# Designing a minibinder for a STAS/SEC14 domain-containing protein

The target is a STAS/SEC14 domain-containing protein from unclassified Bacteroidota.

Target sequence: MTANDILFDQDFLTIYINPDQHLVKLKWKKFATSDQFREGLNVALEAVIEHNAKFWLANLKNMEAILPADEEWAANVWFPKIAATGIQKMAIVTSLDYFNNTSVKKIISTAQPVISFETKYFVDVKDAKAWLEL

Starting binder: QISPEERLKEALENFEYNKQMVKEFFKENPDADPEEVKLILKQLDKKRKYLEEAEDEVIKANQ

Co-folded model of the target and the binder:
């Protein structure tokens, strides 16, 4: 198994880049504070820009709740920025936590007017990878 | 960086928001699967325990 390059590795989030696949991959691992949530998304956005990534795989399986102010920030500040990149497909492996799952769907629903790429939800990482043709 | 007091404020806000989500869930899903309800309430209890830990951290910081 070829290891992905690790760009960011904290207790709450690991971010990988696979240049050959044009992929930025996030693995959220536990509850993140507001600062951690925003830092993680911004580091990943910078990685998309720096590496001209086309594909995004966010594994939220173990991620927990998102604060209301961070929902608003993600939908109205962060998503317009990622929508201006070369991202073509965003795969989201949904959280086991009902509250995170609900917040993420609200973020994407709110951001829908600016989203120019395909977005799809998955229960299983394997199905997300298949959809991204990885 | 967030102080213990700021972290407690976030934990309080999160717990209150999650309680509101549960109220909305029951309103929208009066016939919800009992196993789904049980899981959601267990997850809410985990948020409550996190809040209690954040409260304890503030108490320790002020000793």
């Amino acid at each position: 198994m070829t290891a992905n390059d690790i760009l960011f590795d904290q207790d709450f989030l690991t971010i990988y880049i696979n240049p050959d696949q044009h992929l930025v991959k996030l693995k959220w691992k536990k509850f993140a504070t507001s600062d951690q949530f925003r830092e993680g998304l911004n580091v990943a956005l910078e990685a998309v820009i720096e590496h001209n990534a086309k594909f995004w795989l966010a594994n939220l399986k173990n991620m927990e709740a998102i604060l209301p102010a961070d929902e608003e920030w993600a939908a109205n500040v962060w998503f317009p920025k990622i929508a201006a990149t070369g991202i073509q497909k965003m795969a989201i492996v949904t959280s086991l936590d009902y509250f995170n799952n609900t917040s993420v769907k609200k973020i994407i629903s709110t951001a829908q007017p600016v989203i120019s790429f395909e977005t799809k939800y998955f229960v299983d990482v394997k199905d997300a990878k298949a959809w991204l043709e990885l | 960086q967030i102080s213990p007091e700021e972290r407690l404020k976030e934990a309080l806000e999160n717990f209150e928001y999650n309680k509101q989500m549960v109220k909305e869930f029951f309103k929208e899903n009066p016939d919800a699967d009992p196993e789904e309800v049980k899981l959601i309430l267990k997850q809410l209890d985990k948020k409550r325990k996190y809040l209690e830990e954040a409260e304890d951290e503030v108490i320790k910081a002020n000793q």

All structures and binding effects here are computed, not measured.

## 1. Tyr17→Arg

Problem: In the starting binder, our first reference, Tyr17 on helix 1 rests against target Pro68 and Glu71 and hydrogen-bonds to the latter. Is binding better after Tyr17→Arg, or not?

Solution: Not. It is predicted to be far worse, so the reference stands. Arginine keeps Pro68 and forms a salt bridge with Glu71, but probably suffers from losing the ring and approaching the target's positive Lys106.

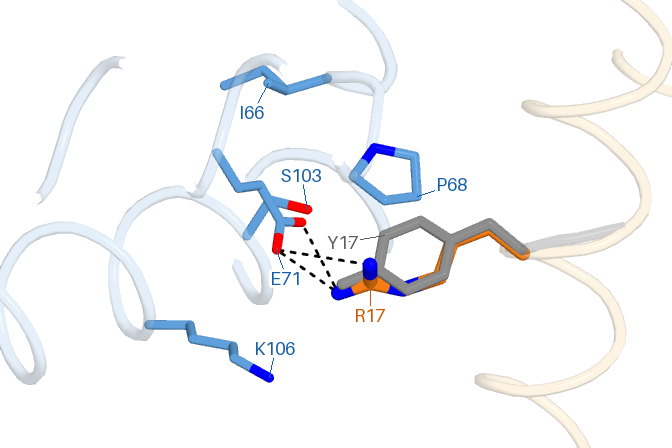
Tyr17→Arg near target Pro68, Glu71 and Lys106, with the old side chain gray, the new one orange and target residues blue. These views use one predicted model apiece and draw its polar contacts as dashes; only those that persist from model to model count as bonds in the text.

## 2. Met21→Lys

Problem: Met21, on helix 1, lies against target Phe99 and Thr102. How does Met21→Lys look for binding?

Solution: Poor; predicted binding deteriorates sharply. The binder shifts, and lysine keeps Phe99 while bonding to target Glu71, Ser103 and the Ile66 backbone. These bonds may not repay the cost of burying a charge.

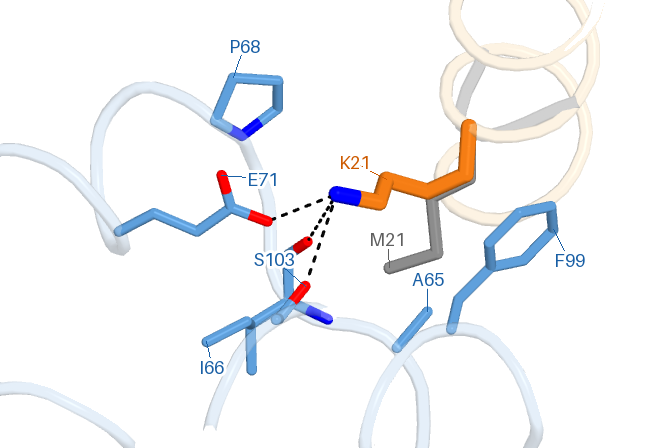
Met21→Lys overlaid near target Ile66, Glu71, Phe99 and Ser103.

## 3. Asn18→Tyr

Problem: Asn18, on helix 1, touches target Phe99. Is binding enhanced by the Asn18→Tyr variant?

Solution: No, the prediction is diminished binding. Tyrosine reaches target Glu64, Ala65, Asp97 and Phe99, hydrogen-bonding to Asp97 and the Ala65 backbone. However, the binder moves, perhaps to accommodate the ring, and its Tyr17 loses Pro68.

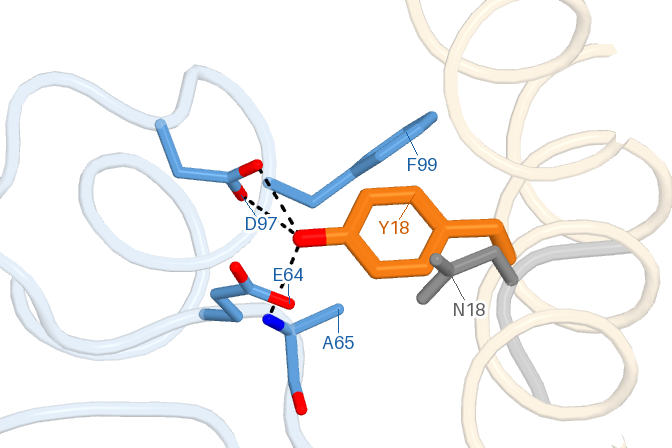
Asn18→Tyr overlaid near target Glu64, Ala65, Asp97 and Phe99.

## 4. Glu13→Asp and Phe25→Tyr

Problem: On helix 1, Glu13 grazes target Leu67 and Phe25 leans on target Tyr98. Would Glu13→Asp with Phe25→Tyr tighten or loosen the grip?

Solution: Neither, likely, and the reference stays. Asp13 brushes target Pro68 instead, and Tyr25 still meets Tyr98. Both mutations largely preserve the chemistry.

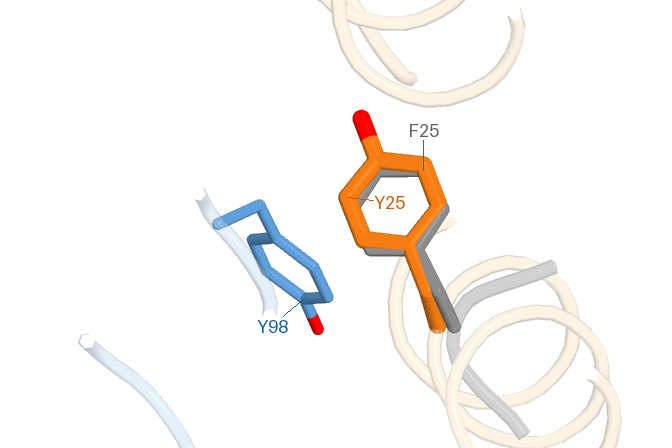
Phe25→Tyr beside target Tyr98.

## 5. Glu10→Gln and Gln43→Lys

Problem: Glu10, on helix 1, contacts target Leu67 and hydrogen-bonds to the Ser34 backbone. Gln43, on helix 2, hydrogen-bonds to the backbone of target Leu96 and Tyr98 and touches Asp97 and Phe99. Would Glu10→Gln with Gln43→Lys make the binder better?

Solution: Probably not; it looks far worse, with no reliable bound arrangement predicted. Lysine cannot both donate and accept hydrogen bonds as glutamine does, which may matter, although either mutation could be responsible.

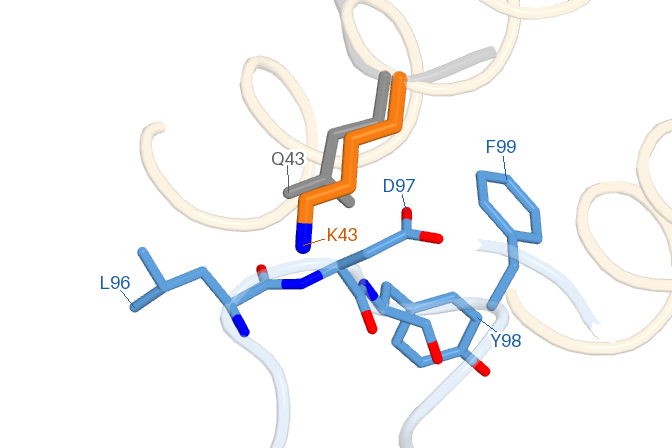
Gln43→Lys, laid onto the reference pose, near target Leu96, Asp97, Tyr98 and Phe99.

## 6. Glu10→Thr and Glu13→Trp

Problem: Glu10 holds the target's Ser34 backbone and Leu67, while Glu13 only skims Leu67. Is binding better after Glu10→Thr and Glu13→Trp, or not?

Solution: Not. It is modelled as far worse. The binder shifts, leaving Thr10 barely reaching target Phe31 and Trp13 against Phe31 and Thr33. Threonine may be too short, tryptophan too bulky, or both.

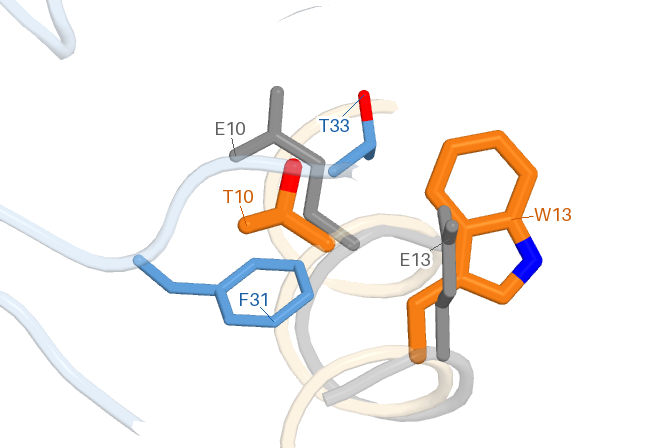
Glu10→Thr and Glu13→Trp overlaid near target Phe31 and Thr33.

## 7. Leu44→Asn

Problem: Leu44, on helix 2, sits against target Phe99. How does Leu44→Asn look for binding?

Solution: Unremarkable, with predicted binding about unchanged. Asparagine makes no lasting target contact, the binder shifts, and its Tyr17 loses Pro68 and the Glu71 hydrogen bond. The contacts do not explain why this costs so little.

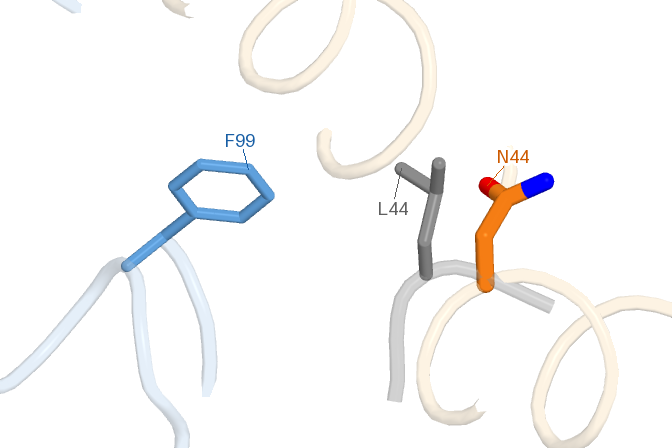
Leu44→Asn beside target Phe99.

## 8. Tyr17→Gln

Problem: The reference's Tyr17 covers target Pro68 and hydrogen-bonds to Glu71. Is binding enhanced by the Tyr17→Gln variant?

Solution: No, it is predicted to be greatly diminished, and no convincing complex emerges. Neutral glutamine fails as arginine did, suggesting that the ring matters beyond any charge repulsion.

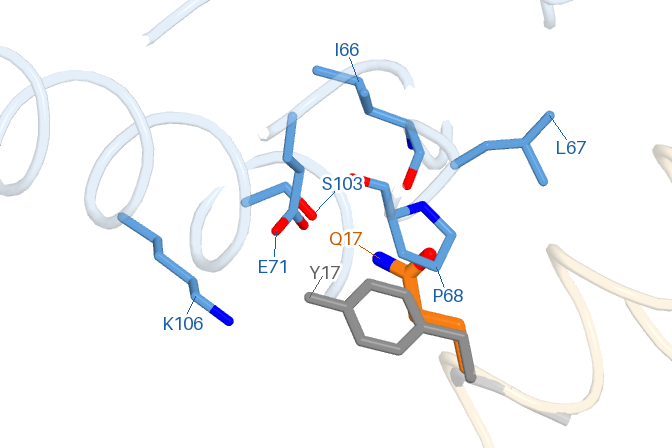
Tyr17→Gln, laid onto the reference pose, near target Pro68, Glu71 and Lys106.

## 9. Glu10→Lys and Phe25→Tyr

Problem: Glu10 meets target Ser34 and Leu67, and Phe25 meets Tyr98. Would Glu10→Lys with Phe25→Tyr tighten or loosen the grip?

Solution: Loosen it considerably, by prediction. In a shifted pose, Lys10 pairs with target Asp11 and Tyr25 moves to Phe99. Since variant 4 tolerates Tyr25, the charge reversal is the likelier cause.

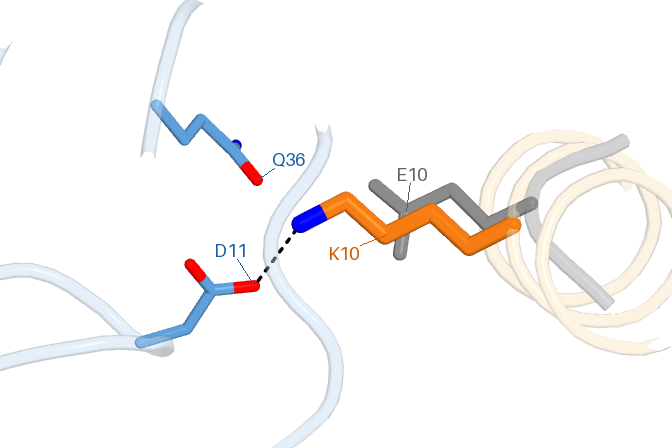
Glu10→Lys overlaid near target Asp11 and Gln36.

## 10. Glu10→Gln and Val22→Ala

Problem: Glu10 engages target Ser34 and Leu67, while Val22, further along helix 1, touches Phe99. Would Glu10→Gln with Val22→Ala make the binder better?

Solution: Probably, yes, and this variant becomes the reference. Both residues keep their predecessors' contacts. Shedding a charge beside Leu67 may help, as may alanine's preference for helices, but their effects are not separated. Gln10's acceptance here casts suspicion on Lys43 in variant 5.

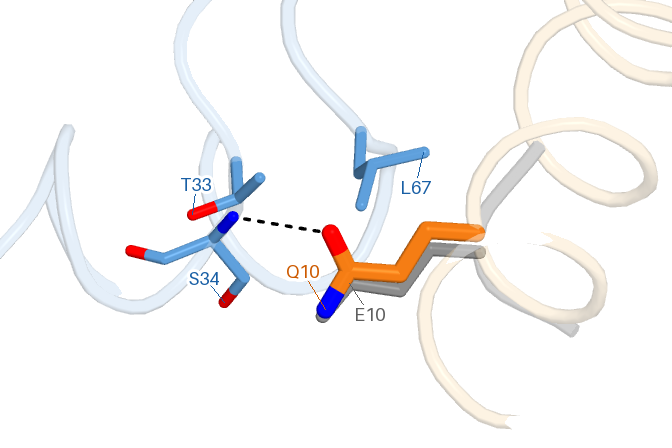
Glu10→Gln near target Thr33, Ser34 and Leu67.

## 11. Asn14→Leu

Problem: Asn14, on helix 1, scarcely touches target Ala65 and Leu67. Is binding better after Asn14→Leu, or not?

Solution: Better, yes, in the prediction, and Leu14 joins the reference. Leucine nestles against target Phe31, Ala65 and Leu67, apparently filling a hydrophobic patch that polar asparagine leaves underused.

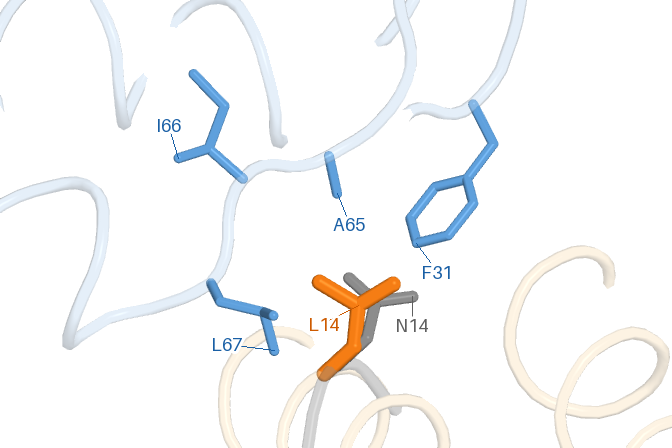
Asn14→Leu near target Phe31, Ala65 and Leu67.

## 12. Lys23→Glu

Problem: Lys23, on helix 1, has no persistent target contact. How does Lys23→Glu look for binding?

Solution: Unremarkable; computed binding is about the same, and Lys23 stays. Glutamate also stays clear of the target, presumably making the charge unimportant.

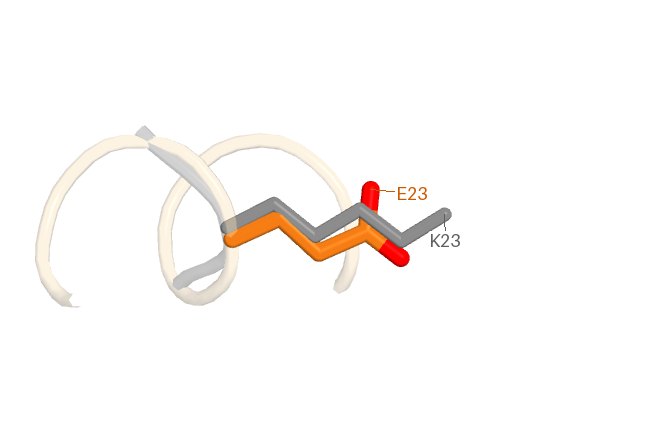
Lys23→Glu, with no target residue close enough to draw.

## 13. Gln10→Arg and Lys46→Asn

Problem: Gln10 contacts the target's Ser34 backbone and Leu67, while Lys46, on helix 2, forms a salt bridge with target Glu64. Is binding enhanced by Gln10→Arg with Lys46→Asn?

Solution: No, predicted binding is diminished. Arg10 only grazes its partners, Asn46 loses touch with the target, and binder Lys47 also releases Glu64. Losses at either site could account for the decline.

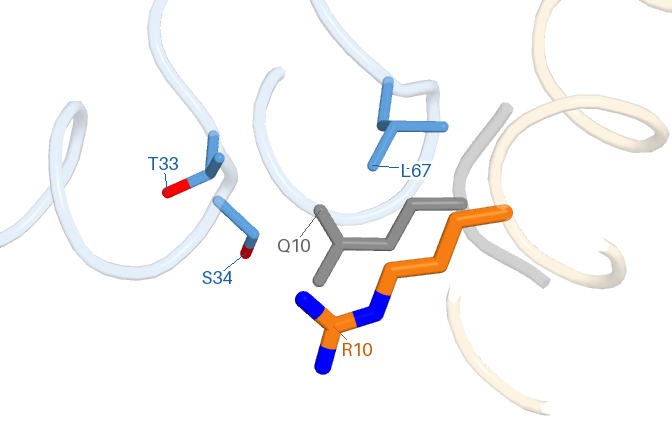
Gln10→Arg near target Thr33, Ser34 and Leu67.

## 14. Tyr17→Lys and Lys47→Asn

Problem: Tyr17 lies on target Pro68 and Glu71, and Lys47, on helix 2, forms salt bridges with target Glu64 and Asp97. Would Tyr17→Lys with Lys47→Asn tighten or loosen the grip?

Solution: Loosen it, the model suggests. Lys17 keeps Pro68 and pairs with Glu71, but Asn47 merely brushes target Ala65 and Phe99. The missing ring and the broken bridges may both contribute.

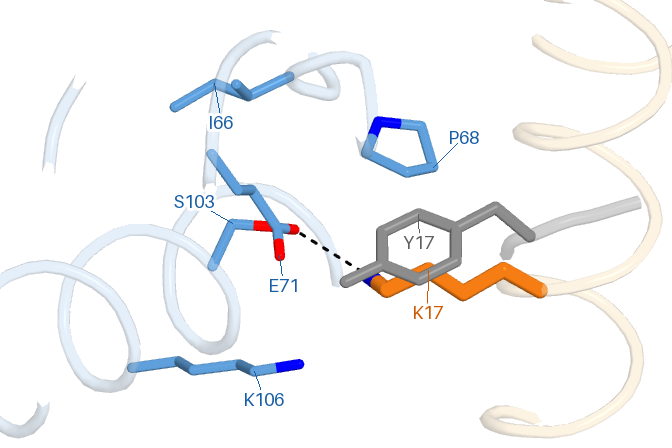
Tyr17→Lys near target Pro68, Glu71 and Lys106.

## 15. Ala54→Ser

Problem: Ala54, on helix 2, makes no regular contact with the target. Would Ala54→Ser make the binder better?

Solution: Probably not; it looks unchanged, so Ala54 remains. Serine's hydroxyl finds no steady partner on the target.

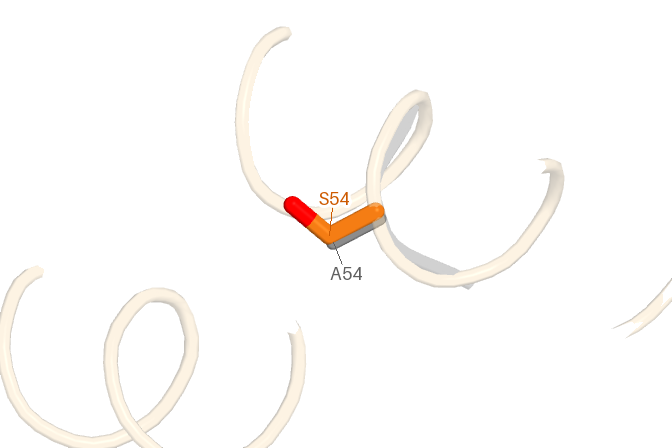
Ala54→Ser, with no target residue close enough to draw.

## 16. Glu13→Ile and Lys47→Tyr

Problem: Glu13 hardly reaches target Leu67, whereas Lys47 bridges to target Glu64 and Asp97. Is binding better after Glu13→Ile and Lys47→Tyr, or not?

Solution: Better, yes, as modelled, and both mutations enter the reference. Ile13 settles on target Leu67 and Pro68. Tyr47 fits against Glu64, Ala65, Asp97 and Phe99, hydrogen-bonding to Asp97 and the Ala65 backbone, while binder Lys46 gains a bridge to Asp97.

Either mutation may drive the gain. Tyr18 reaches this same site in variant 3, but position 47 seems to offer access without displacing the binder.

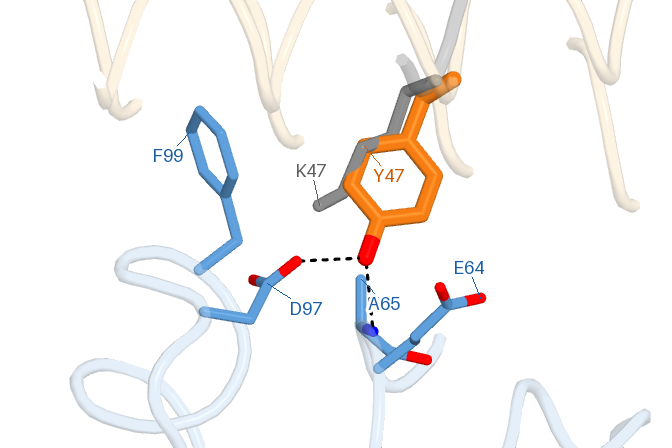
Lys47→Tyr near target Glu64, Ala65, Asp97 and Phe99.

## 17. Lys23→Glu and Tyr47→Asn

Problem: Lys23 sits clear of the target, while Tyr47 occupies the site between target Ala65 and Asp97. How does Lys23→Glu with Tyr47→Asn look for binding?

Solution: Poor; predicted binding deteriorates. Glu23 makes no steady contact, and Asn47 only skims target Ala65 and Phe99. Because Lys23→Glu alone is neutral in variant 12, losing tyrosine's reach is the probable cause.

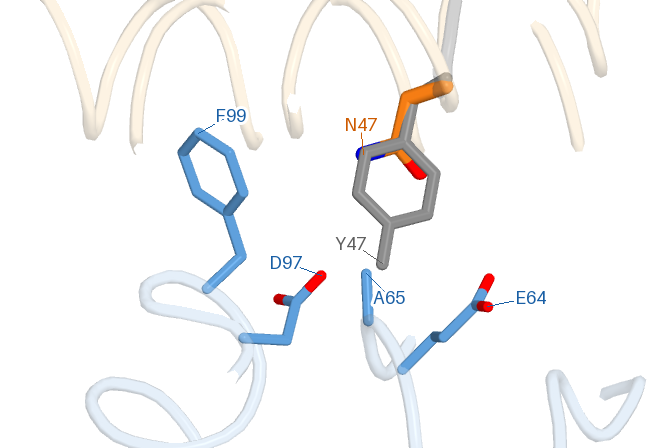
Tyr47→Asn near target Glu64, Ala65, Asp97 and Phe99.

## 18. Ala22→Val

Problem: Ala22 touches target Phe99. Is binding enhanced by Ala22→Val, which restores the starting residue?

Solution: No, it is predicted to be essentially unaltered, and Ala22 stays. Valine also contacts Phe99, though binder Ile40 no longer does. This hints that Gln10 matters more in variant 10, although the background now differs.

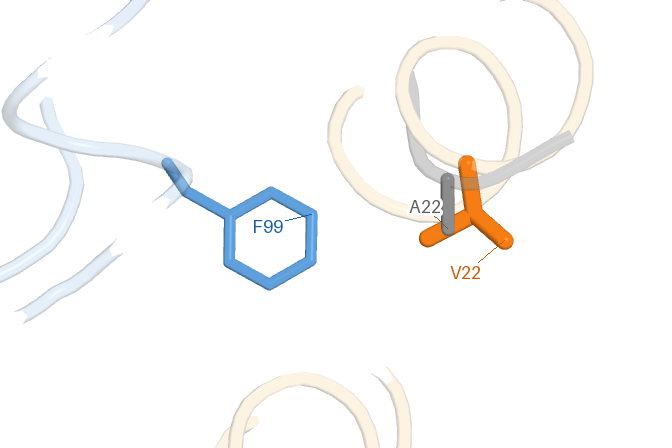
Ala22→Val beside target Phe99.

## 19. Gln10→Trp and Gln43→Leu

Problem: Gln10 now just rests on target Leu67, and Gln43 hydrogen-bonds to the backbone of target Leu96 and Tyr98. Would Gln10→Trp with Gln43→Leu tighten or loosen the grip?

Solution: Loosen it greatly, according to the prediction. Trp10 spreads over target Phe31, Thr33, Ser34 and Leu67, while binder Leu14 loses Ala65 and Leu67. Leu43 still touches target Asp97 and Phe99 but cannot make glutamine's hydrogen bonds. Crowding, lost bonds or both may be responsible.

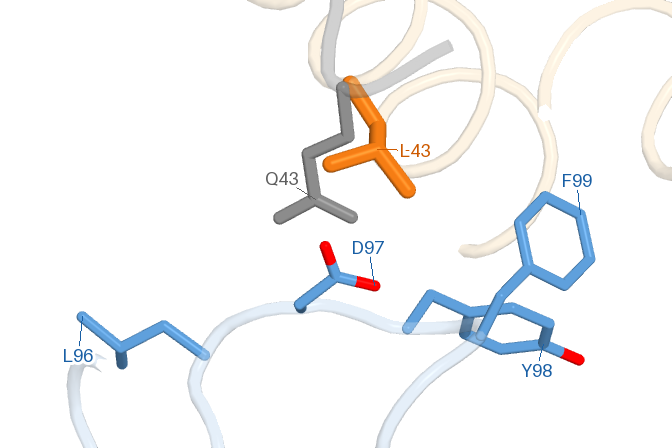
Gln43→Leu near target Leu96, Asp97, Tyr98 and Phe99.

## What the target wants

The best design is variant 16, carrying Glu10→Gln, Glu13→Ile, Asn14→Leu, Val22→Ala and Lys47→Tyr. Its interface is confidently modelled, and its predicted binding is far better than the starting binder's.

Final binder: QISPEERLKQALILFEYNKQMAKEFFKENPDADPEEVKLILKQLDKYRKYLEEAEDEVIKANQ

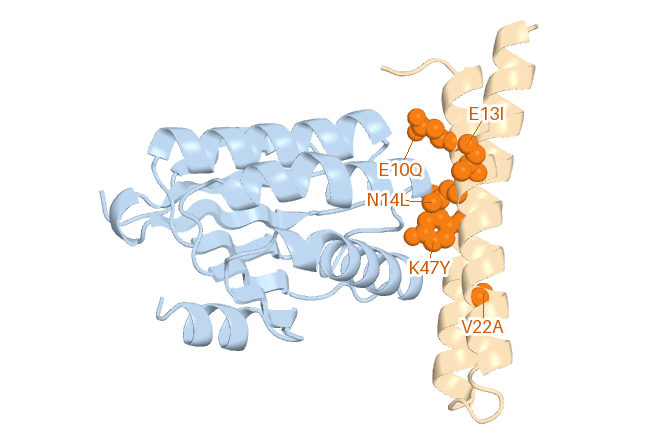
The final complex, with the target pale blue, the binder pale orange and side chains that differ from the start as orange spheres.

On helix 1, the predictions favor medium-sized hydrophobic residues, Leu14 and perhaps Ile13, over the target's Phe31, Ala65, Leu67 and Pro68, with neutral Gln10 alongside. They also favor aromatic Tyr17 against target Pro68 and Glu71, and nonpolar Met21 against Phe99.

On helix 2, they favor Gln43 for hydrogen bonds to the target backbone and Tyr47 for the site between Ala65 and Asp97. Binder Lys46 and Tyr50 complete the contacts around acidic target Glu64. Binder positions 22, 23, 44 and 54 tolerate the mutations tried.

The predictions discourage positive charges at binder positions 10, 17 and 21 and tyrosine at 18. Variants with tryptophan at 10 or 13, or without Gln43, also fare badly, though each carries a second mutation. Added contacts seem to help most when they leave the existing fit intact.